Much of this site on a bacterial catechol 2,3-dioxygenase-like lactoylglutathione lyase family enzyme is made of loops, where acidic side chains and exposed backbone lie beside nonpolar isoleucine and proline. A binder has to cover this mixed surface while making up for the water it strips from the polar groups.

Target sequence: MHVKLDHCVLHVSDWERSNVFYRDVLFAEVVPHKGHWAYRFERGQLNLHGPGATPRPVAHIPVAPGGSDLCFEWDGPISTAISHLGRHDVEIELGPLPRFGSRGNGTSIYFRDPDGSLLEFISYAENA

The starting design is an 89-residue minibinder with three helices, of which helix 2 supplies most of the interface.

Starting sequence: GLSRAEQIAAIRAEMDRVREEKGKPLQERRARAAREGRSFDNAEDLEYEQDVAEIQRELIRAKRKFKAEGMRESDPEYQAIEALAERLA

Every structure and binding effect described here is a computer prediction, with nothing measured. Each mutant is built on the current lead, initially the starting design, and compared with it.

## Mutant 1: R57K

R57K, in helix 2, ranks lower than the current lead and is not kept. Binder R57 hydrogen-bonds to the backbone of target G95, whereas the lysine mutant has no reliable modelled complex. Lysine preserves the charge, so the reach or hydrogen-bonding geometry of arginine probably matters.

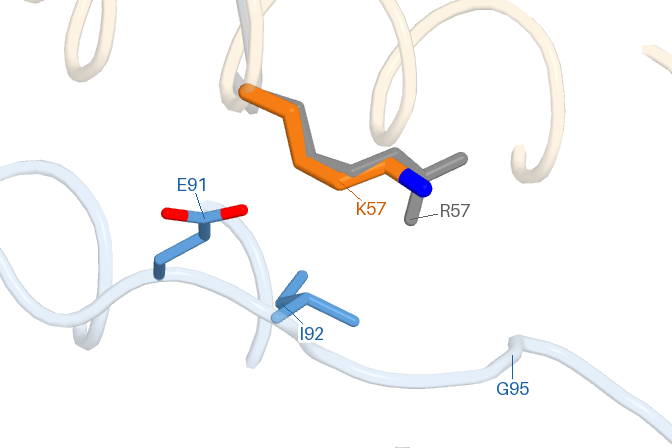
Binder R57K near target E91, I92 and G95, with the old side chain in gray, the new one in orange and target residues in blue. Throughout, dashed lines are the polar contacts of just the one model drawn; the text follows the consensus of the predictions, so the two can differ.

## Mutant 2: I60P, R64K, E86K

Together, I60P, R64K and E86K score far below the current lead. In the lead, binder I60 rests against target D89, V90 and E91, binder R64 forms a salt bridge with target E91, and binder E86 in helix 3 touches target R87. The mutant cannot be placed with confidence. Proline may distort helix 2, though its effect is not isolated.

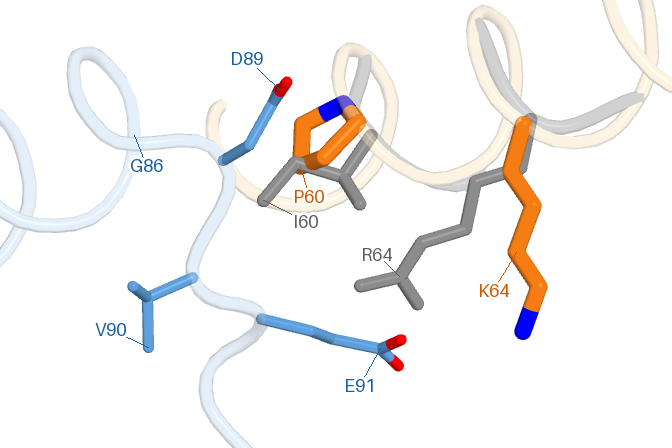
I60P and R64K, overlaid on the lead's pose, with target G86, D89, V90 and E91.

## Mutant 3: Q56A

Q56A is predicted to be strongly deleterious. From helix 2, binder Q56 lies against target I82, G86 and I92 and hydrogen-bonds to the backbone of target V90. Alanine has neither the length nor the amide for this, which may be why no dependable binding mode emerges.

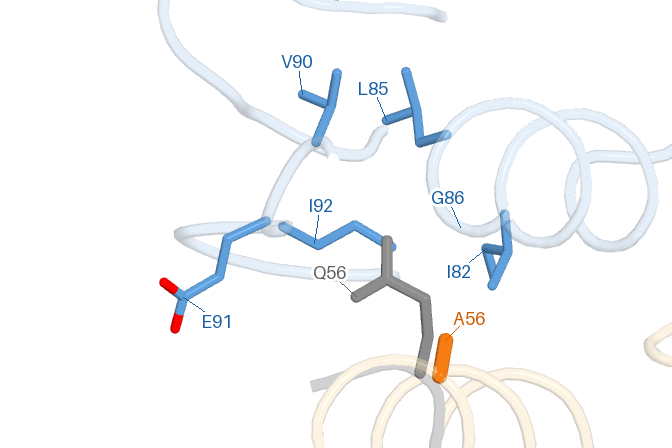
Q56A with target I82, L85, G86, V90, E91 and I92.

## Mutant 4: A53L

A53L ranks far lower than the current lead. The methyl group of binder A53, on helix 2, sits against target I82 and P96. These nonpolar neighbours should suit leucine chemically, so its length or shape is the likelier problem, although the modelled complex is too uncertain to confirm a clash.

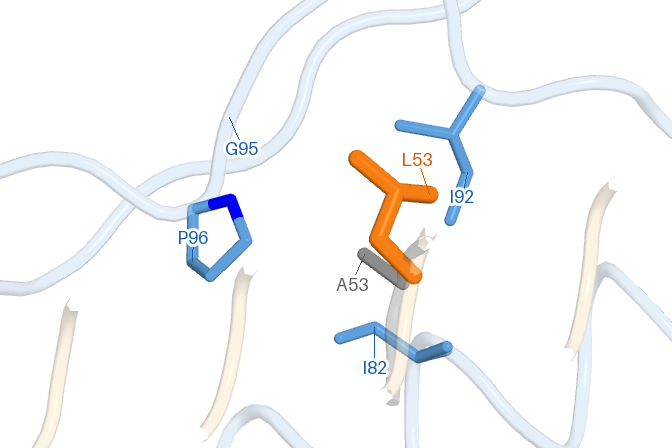
A53L with target I82, I92, G95 and P96.

## Mutant 5: R30K, L46Q, Q56R

The combination of R30K, L46Q and Q56R is predicted to bind much worse. Binder R30 in helix 1 pairs with target E126 and contacts target N127 and A128, while binder L46 in helix 2 covers target P96 and P98. The mutations shorten the first, make the second polar and replace the binder's Q56 amide with a larger, charged group. Any of these could contribute, and the new contacts are unresolved.

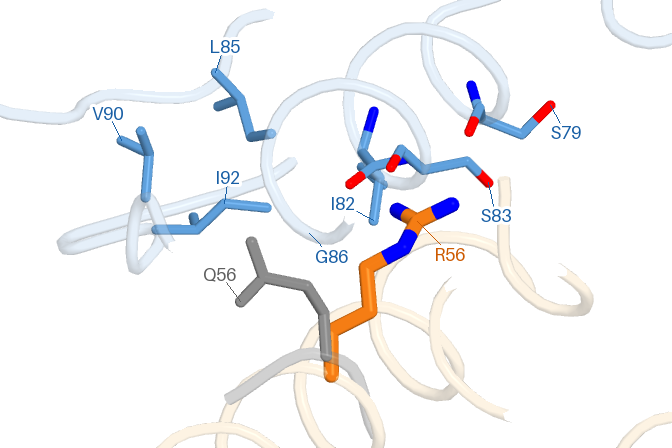
Q56R, overlaid on the lead's pose, with target S79, I82, S83, L85, G86, V90 and I92.

## Mutant 6: R57Y, I60V, L88Q

With R57Y, I60V and L88Q, the design scores far below the current lead and has no trustworthy placement. Tyrosine removes the arginine that bonds to target G95, and valine offers less surface to target D89, V90 and E91. Binder L88 in helix 3 bonds to target S83 through its backbone, which glutamine could also do, so the helix 2 mutations seem the likelier causes.

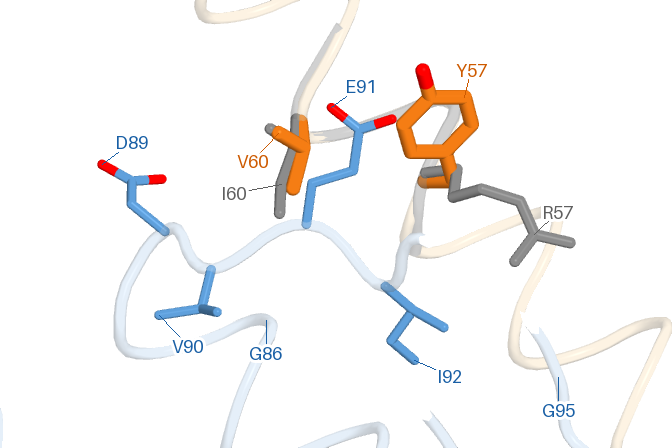
I60V and R57Y, overlaid on the lead's pose, with target G86, D89, V90, E91, I92 and G95.

## Mutant 7: K63H

K63H is predicted to bind far worse. Binder K63, on helix 2, lies against target D89 and forms a salt bridge with it. Histidine is shorter and mostly uncharged at neutral pH, so loss of that pairing is a plausible cause, though the mutant's position on the target is uncertain.

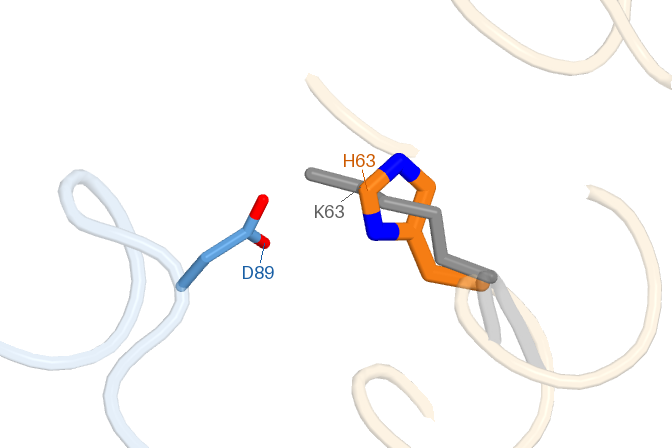
K63H, overlaid on the lead's pose, with target D89.

## Mutant 8: E73P

E73P is predicted to be neutral. The position lies in a binder loop, where neither glutamate nor proline makes lasting contact with the target. The loop appears to tolerate the stiffer residue, and the starting design remains the current lead.

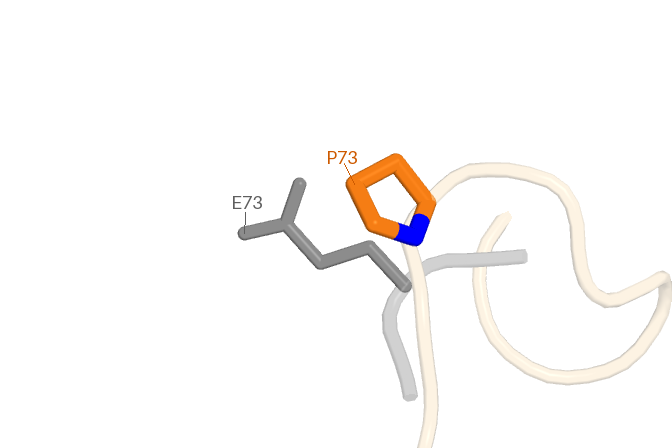
E73P, with no target residue close enough to draw.

## Mutant 9: R30V, V52I, R61A

The mutant carrying R30V, V52I and R61A ranks far lower. It removes the salt bridges from binder R30 to target E126 and from binder R61 to target E91, and enlarges binder V52, which only grazes target I82. No reliable complex is obtained. Losing positive charge opposite an acidic surface is a reasonable but untested explanation.

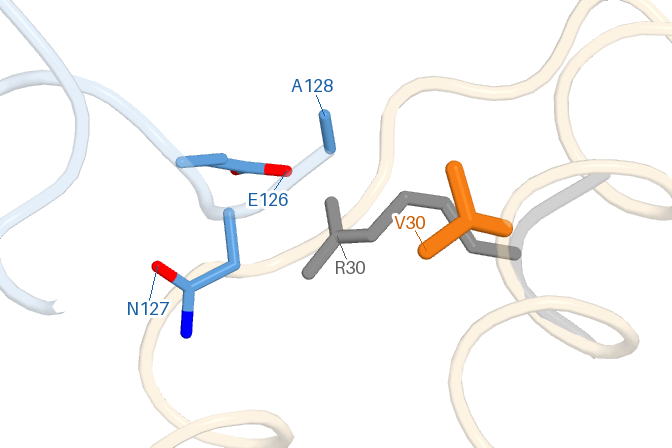
R30V, overlaid on the lead's pose, with target E126, N127 and A128.

## Mutant 10: E49L

E49L scores far above the starting design and becomes the current lead. Binder E49, in helix 2, contacts target I78, P96 and N127 and hydrogen-bonds to the last, while leucine lies against target S79 and N127. Removing a carboxylate from partly nonpolar surroundings on an acidic target probably lowers the cost of burial.

The interface also shifts. Binder N42 gains hydrogen bonds to the backbone of target A125 and N127, binder Q56 loses its bond to target V90, and binder E86 leaves target R87.

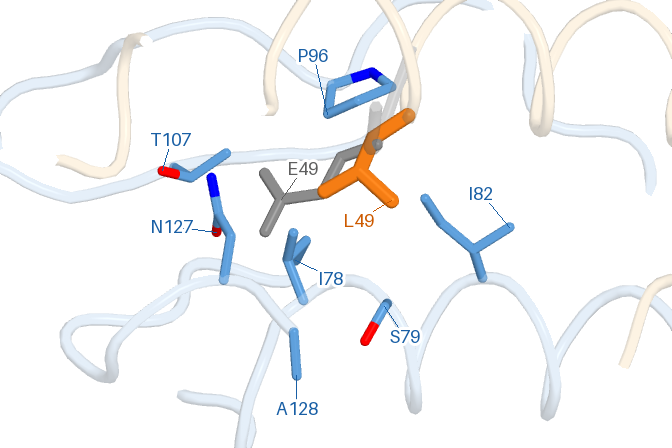
E49L with target I78, S79, I82, P96, T107, N127 and A128.

## Mutant 11: I60A, E73P, A80E

I60A, E73P and A80E are jointly predicted to be strongly deleterious. Binder I60 rests on target D89, whereas alanine only brushes target E91. Binder N42 loses some contacts, and a new salt bridge from binder K67 to target D89 does not appear to compensate. Binder positions 73 and 80 make no lasting target contact, and E73P alone is neutral in the starting design. This points toward I60A without excluding A80E in helix 3.

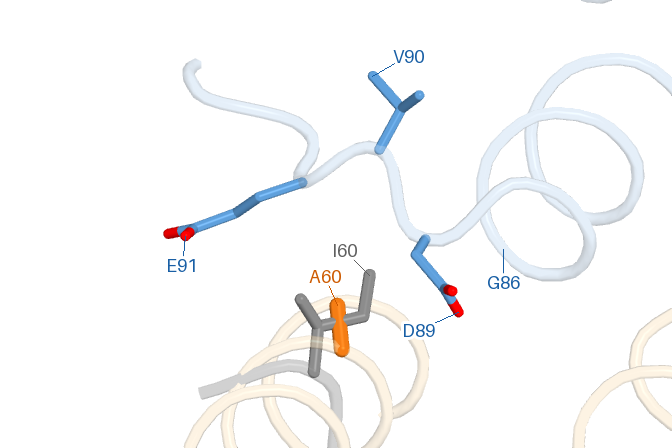
I60A with target G86, D89, V90 and E91.

## Mutant 12: R30W, S39L, L49Y

R30W, S39L and L49Y together rank far lower than the current lead. Tryptophan loses the contacts of binder R30 with target N127 and A128, and loop position 39 stays clear of the target. Tyrosine at binder position 49 meets target I78 and S79 but leaves target N127, while binder N42 loses its bonds to the target backbone. The bulky rings may displace the target's C-terminal tail.

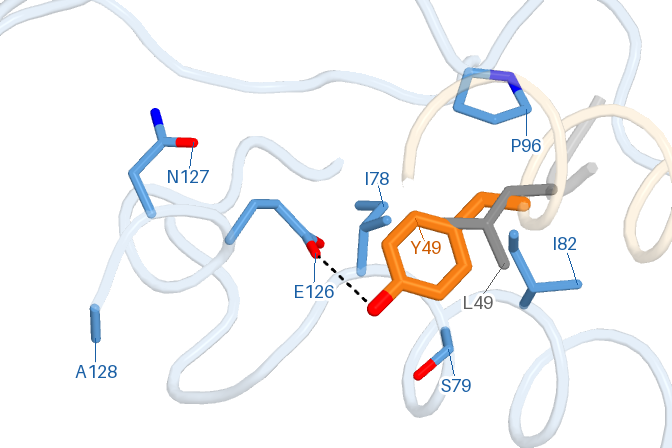
L49Y with target I78, S79, I82, P96, E126, N127 and A128.

## Mutant 13: N42K, Q56T, A89S

Combining N42K, Q56T and A89S gives a design predicted to bind worse. In the binder loop, lysine loses the contacts of N42 with target A125, E126 and N127. Binder Q56 now bonds to the backbone of target I82, a residue the shorter threonine only skims. These losses seem to outweigh closer packing of binder S89 on target S83 and of binder A53 on target I82.

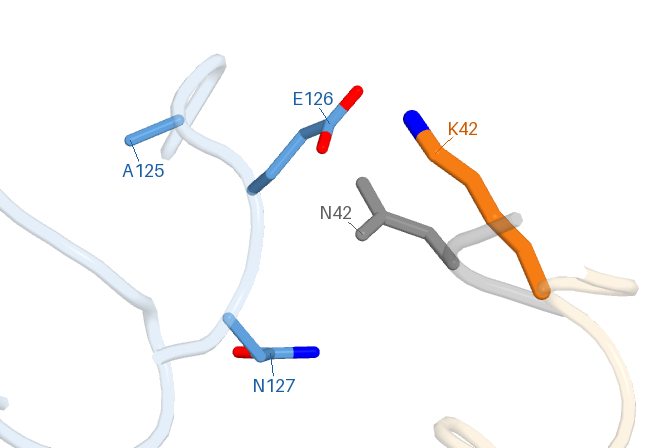
N42K with target A125, E126 and N127.

## Mutant 14: Q56I, K63R, R64F

The set Q56I, K63R and R64F scores far below the current lead. Isoleucine touches target I82, but its side chain cannot hydrogen-bond. Phenylalanine gives up binder R64's salt bridge to target E91 and its bond to the backbone of target D89, and binder N42 also loses contacts. Binder R63 preserves the salt bridge with target D89, making the two nonpolar replacements the more probable causes.

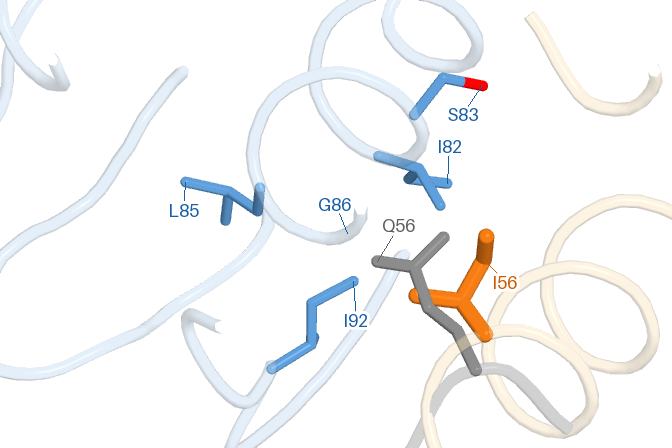
Q56I with target I82, S83, L85, G86 and I92.

## Mutant 15: S39K

S39K ranks about level with the current lead and is not carried forward. Neither serine nor lysine at this binder loop position holds a steady target contact. Extra positive charge apparently offers little without a partner.

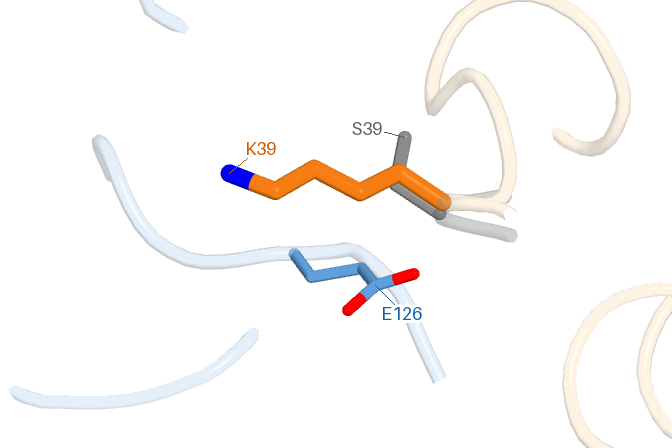
S39K with target E126.

## Mutant 16: F40R, D41L, A53V

With F40R, D41L and A53V, the design is predicted to bind better and becomes the current lead. Valine at binder position 53 settles against target I82 and I92, which alanine only grazes in the previous lead. It may fill a space too tight for leucine, although A53L is tested in a different background.

In the loop, binder L41 gains packing and a backbone-to-backbone hydrogen bond with target E126, which aspartate may have repelled, while position 40 remains marginal. Binder L49 gains contact with target P96, and binder R30 and N42 each lose hydrogen bonding to the tail. No single mutation can be credited.

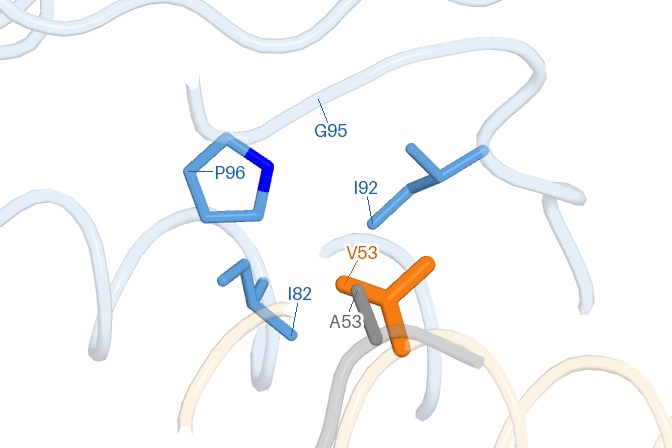
A53V with target I82, I92, G95 and P96.

## Mutant 17: L26Y, N42T, E58M

L26Y, N42T and E58M are together predicted to be beneficial, and all pass into the current lead. Binder Y26 in helix 1 makes a glancing contact with target S79 that leucine lacks. Binder position 42 in the loop is by now disengaged, and neither it nor position 58 in helix 2 has a steady target contact before or after mutation. The contacts do not explain the gain.

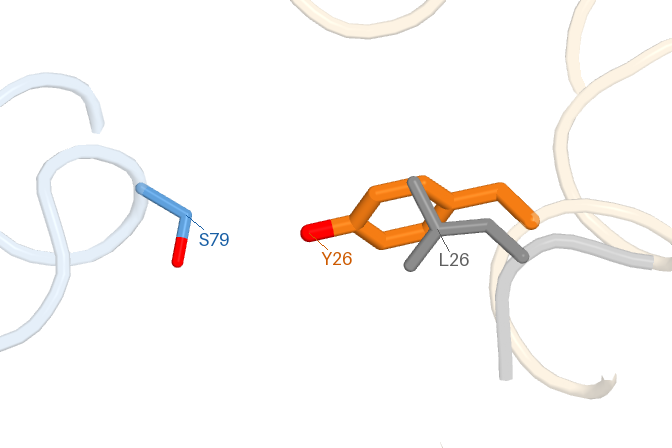
L26Y with target S79.

## Mutant 18: L41N, V53S, R64K

The mutant with L41N, V53S and R64K ranks lower and is not kept. Binder N41 hydrogen-bonds to target E126 but lacks leucine's backbone pairing with it and its contact with target T107. Binder S53 retains target I92 and loses target I82. Lysine at binder position 64 drops the salt bridge to target E91, as does binder R57. Poorer packing and lost charge pairing may both contribute.

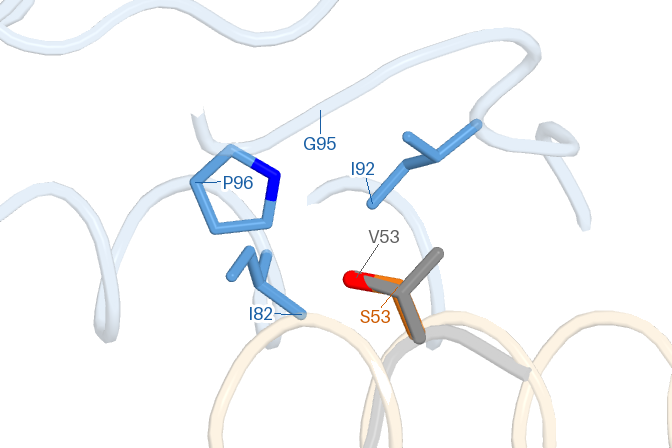
V53S with target I82, I92, G95 and P96.

## The design and its site

Mutant 17 is the best of the series and ranks far higher than the start, with a confidently modelled interface. It carries L26Y, F40R, D41L, N42T, E49L, A53V and E58M.

Final sequence: GLSRAEQIAAIRAEMDRVREEKGKPYQERRARAAREGRSRLTAEDLEYLQDVVEIQRMLIRAKRKFKAEGMRESDPEYQAIEALAERLA

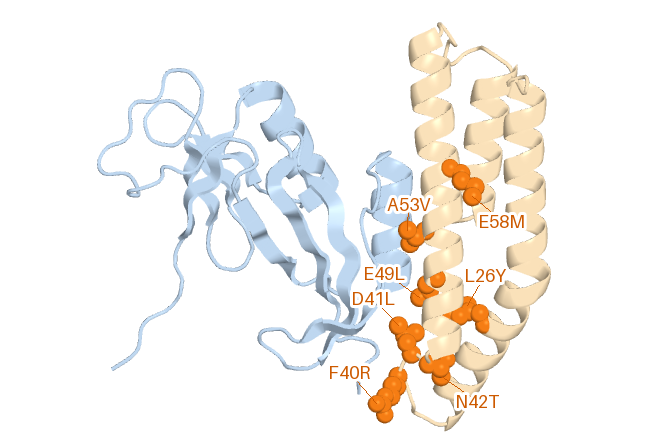
The final complex, with the target in pale blue, the binder in pale orange and side chains that differ from the start as orange spheres.

The predictions favor a helix 2 that is largely nonpolar at one end of its binding face and positive at the other. Binder L46 and L49 cover target P96, with leucine in place of glutamate at 49 the clearest single gain, and a compact V53 meets target I82 and I92. Binder Q50 and Q56 supply amides for the backbone of target P96 and I82. Further along, binder I60 rests on target D89, binder K63 pairs with that aspartate, and binder R57, R61 and R64 surround target E91. In the preceding loop, binder S39 and L41 hold the target's tail around E126.

Single mutations argue against leucine at binder position 53, alanine at 56, lysine at 57 and histidine at 63. With less certainty, the combined mutants disfavor tyrosine at 49, polar replacements for L41 and V53, other substitutes for Q56, proline or smaller side chains at 60, and loss of the arginines facing target E91.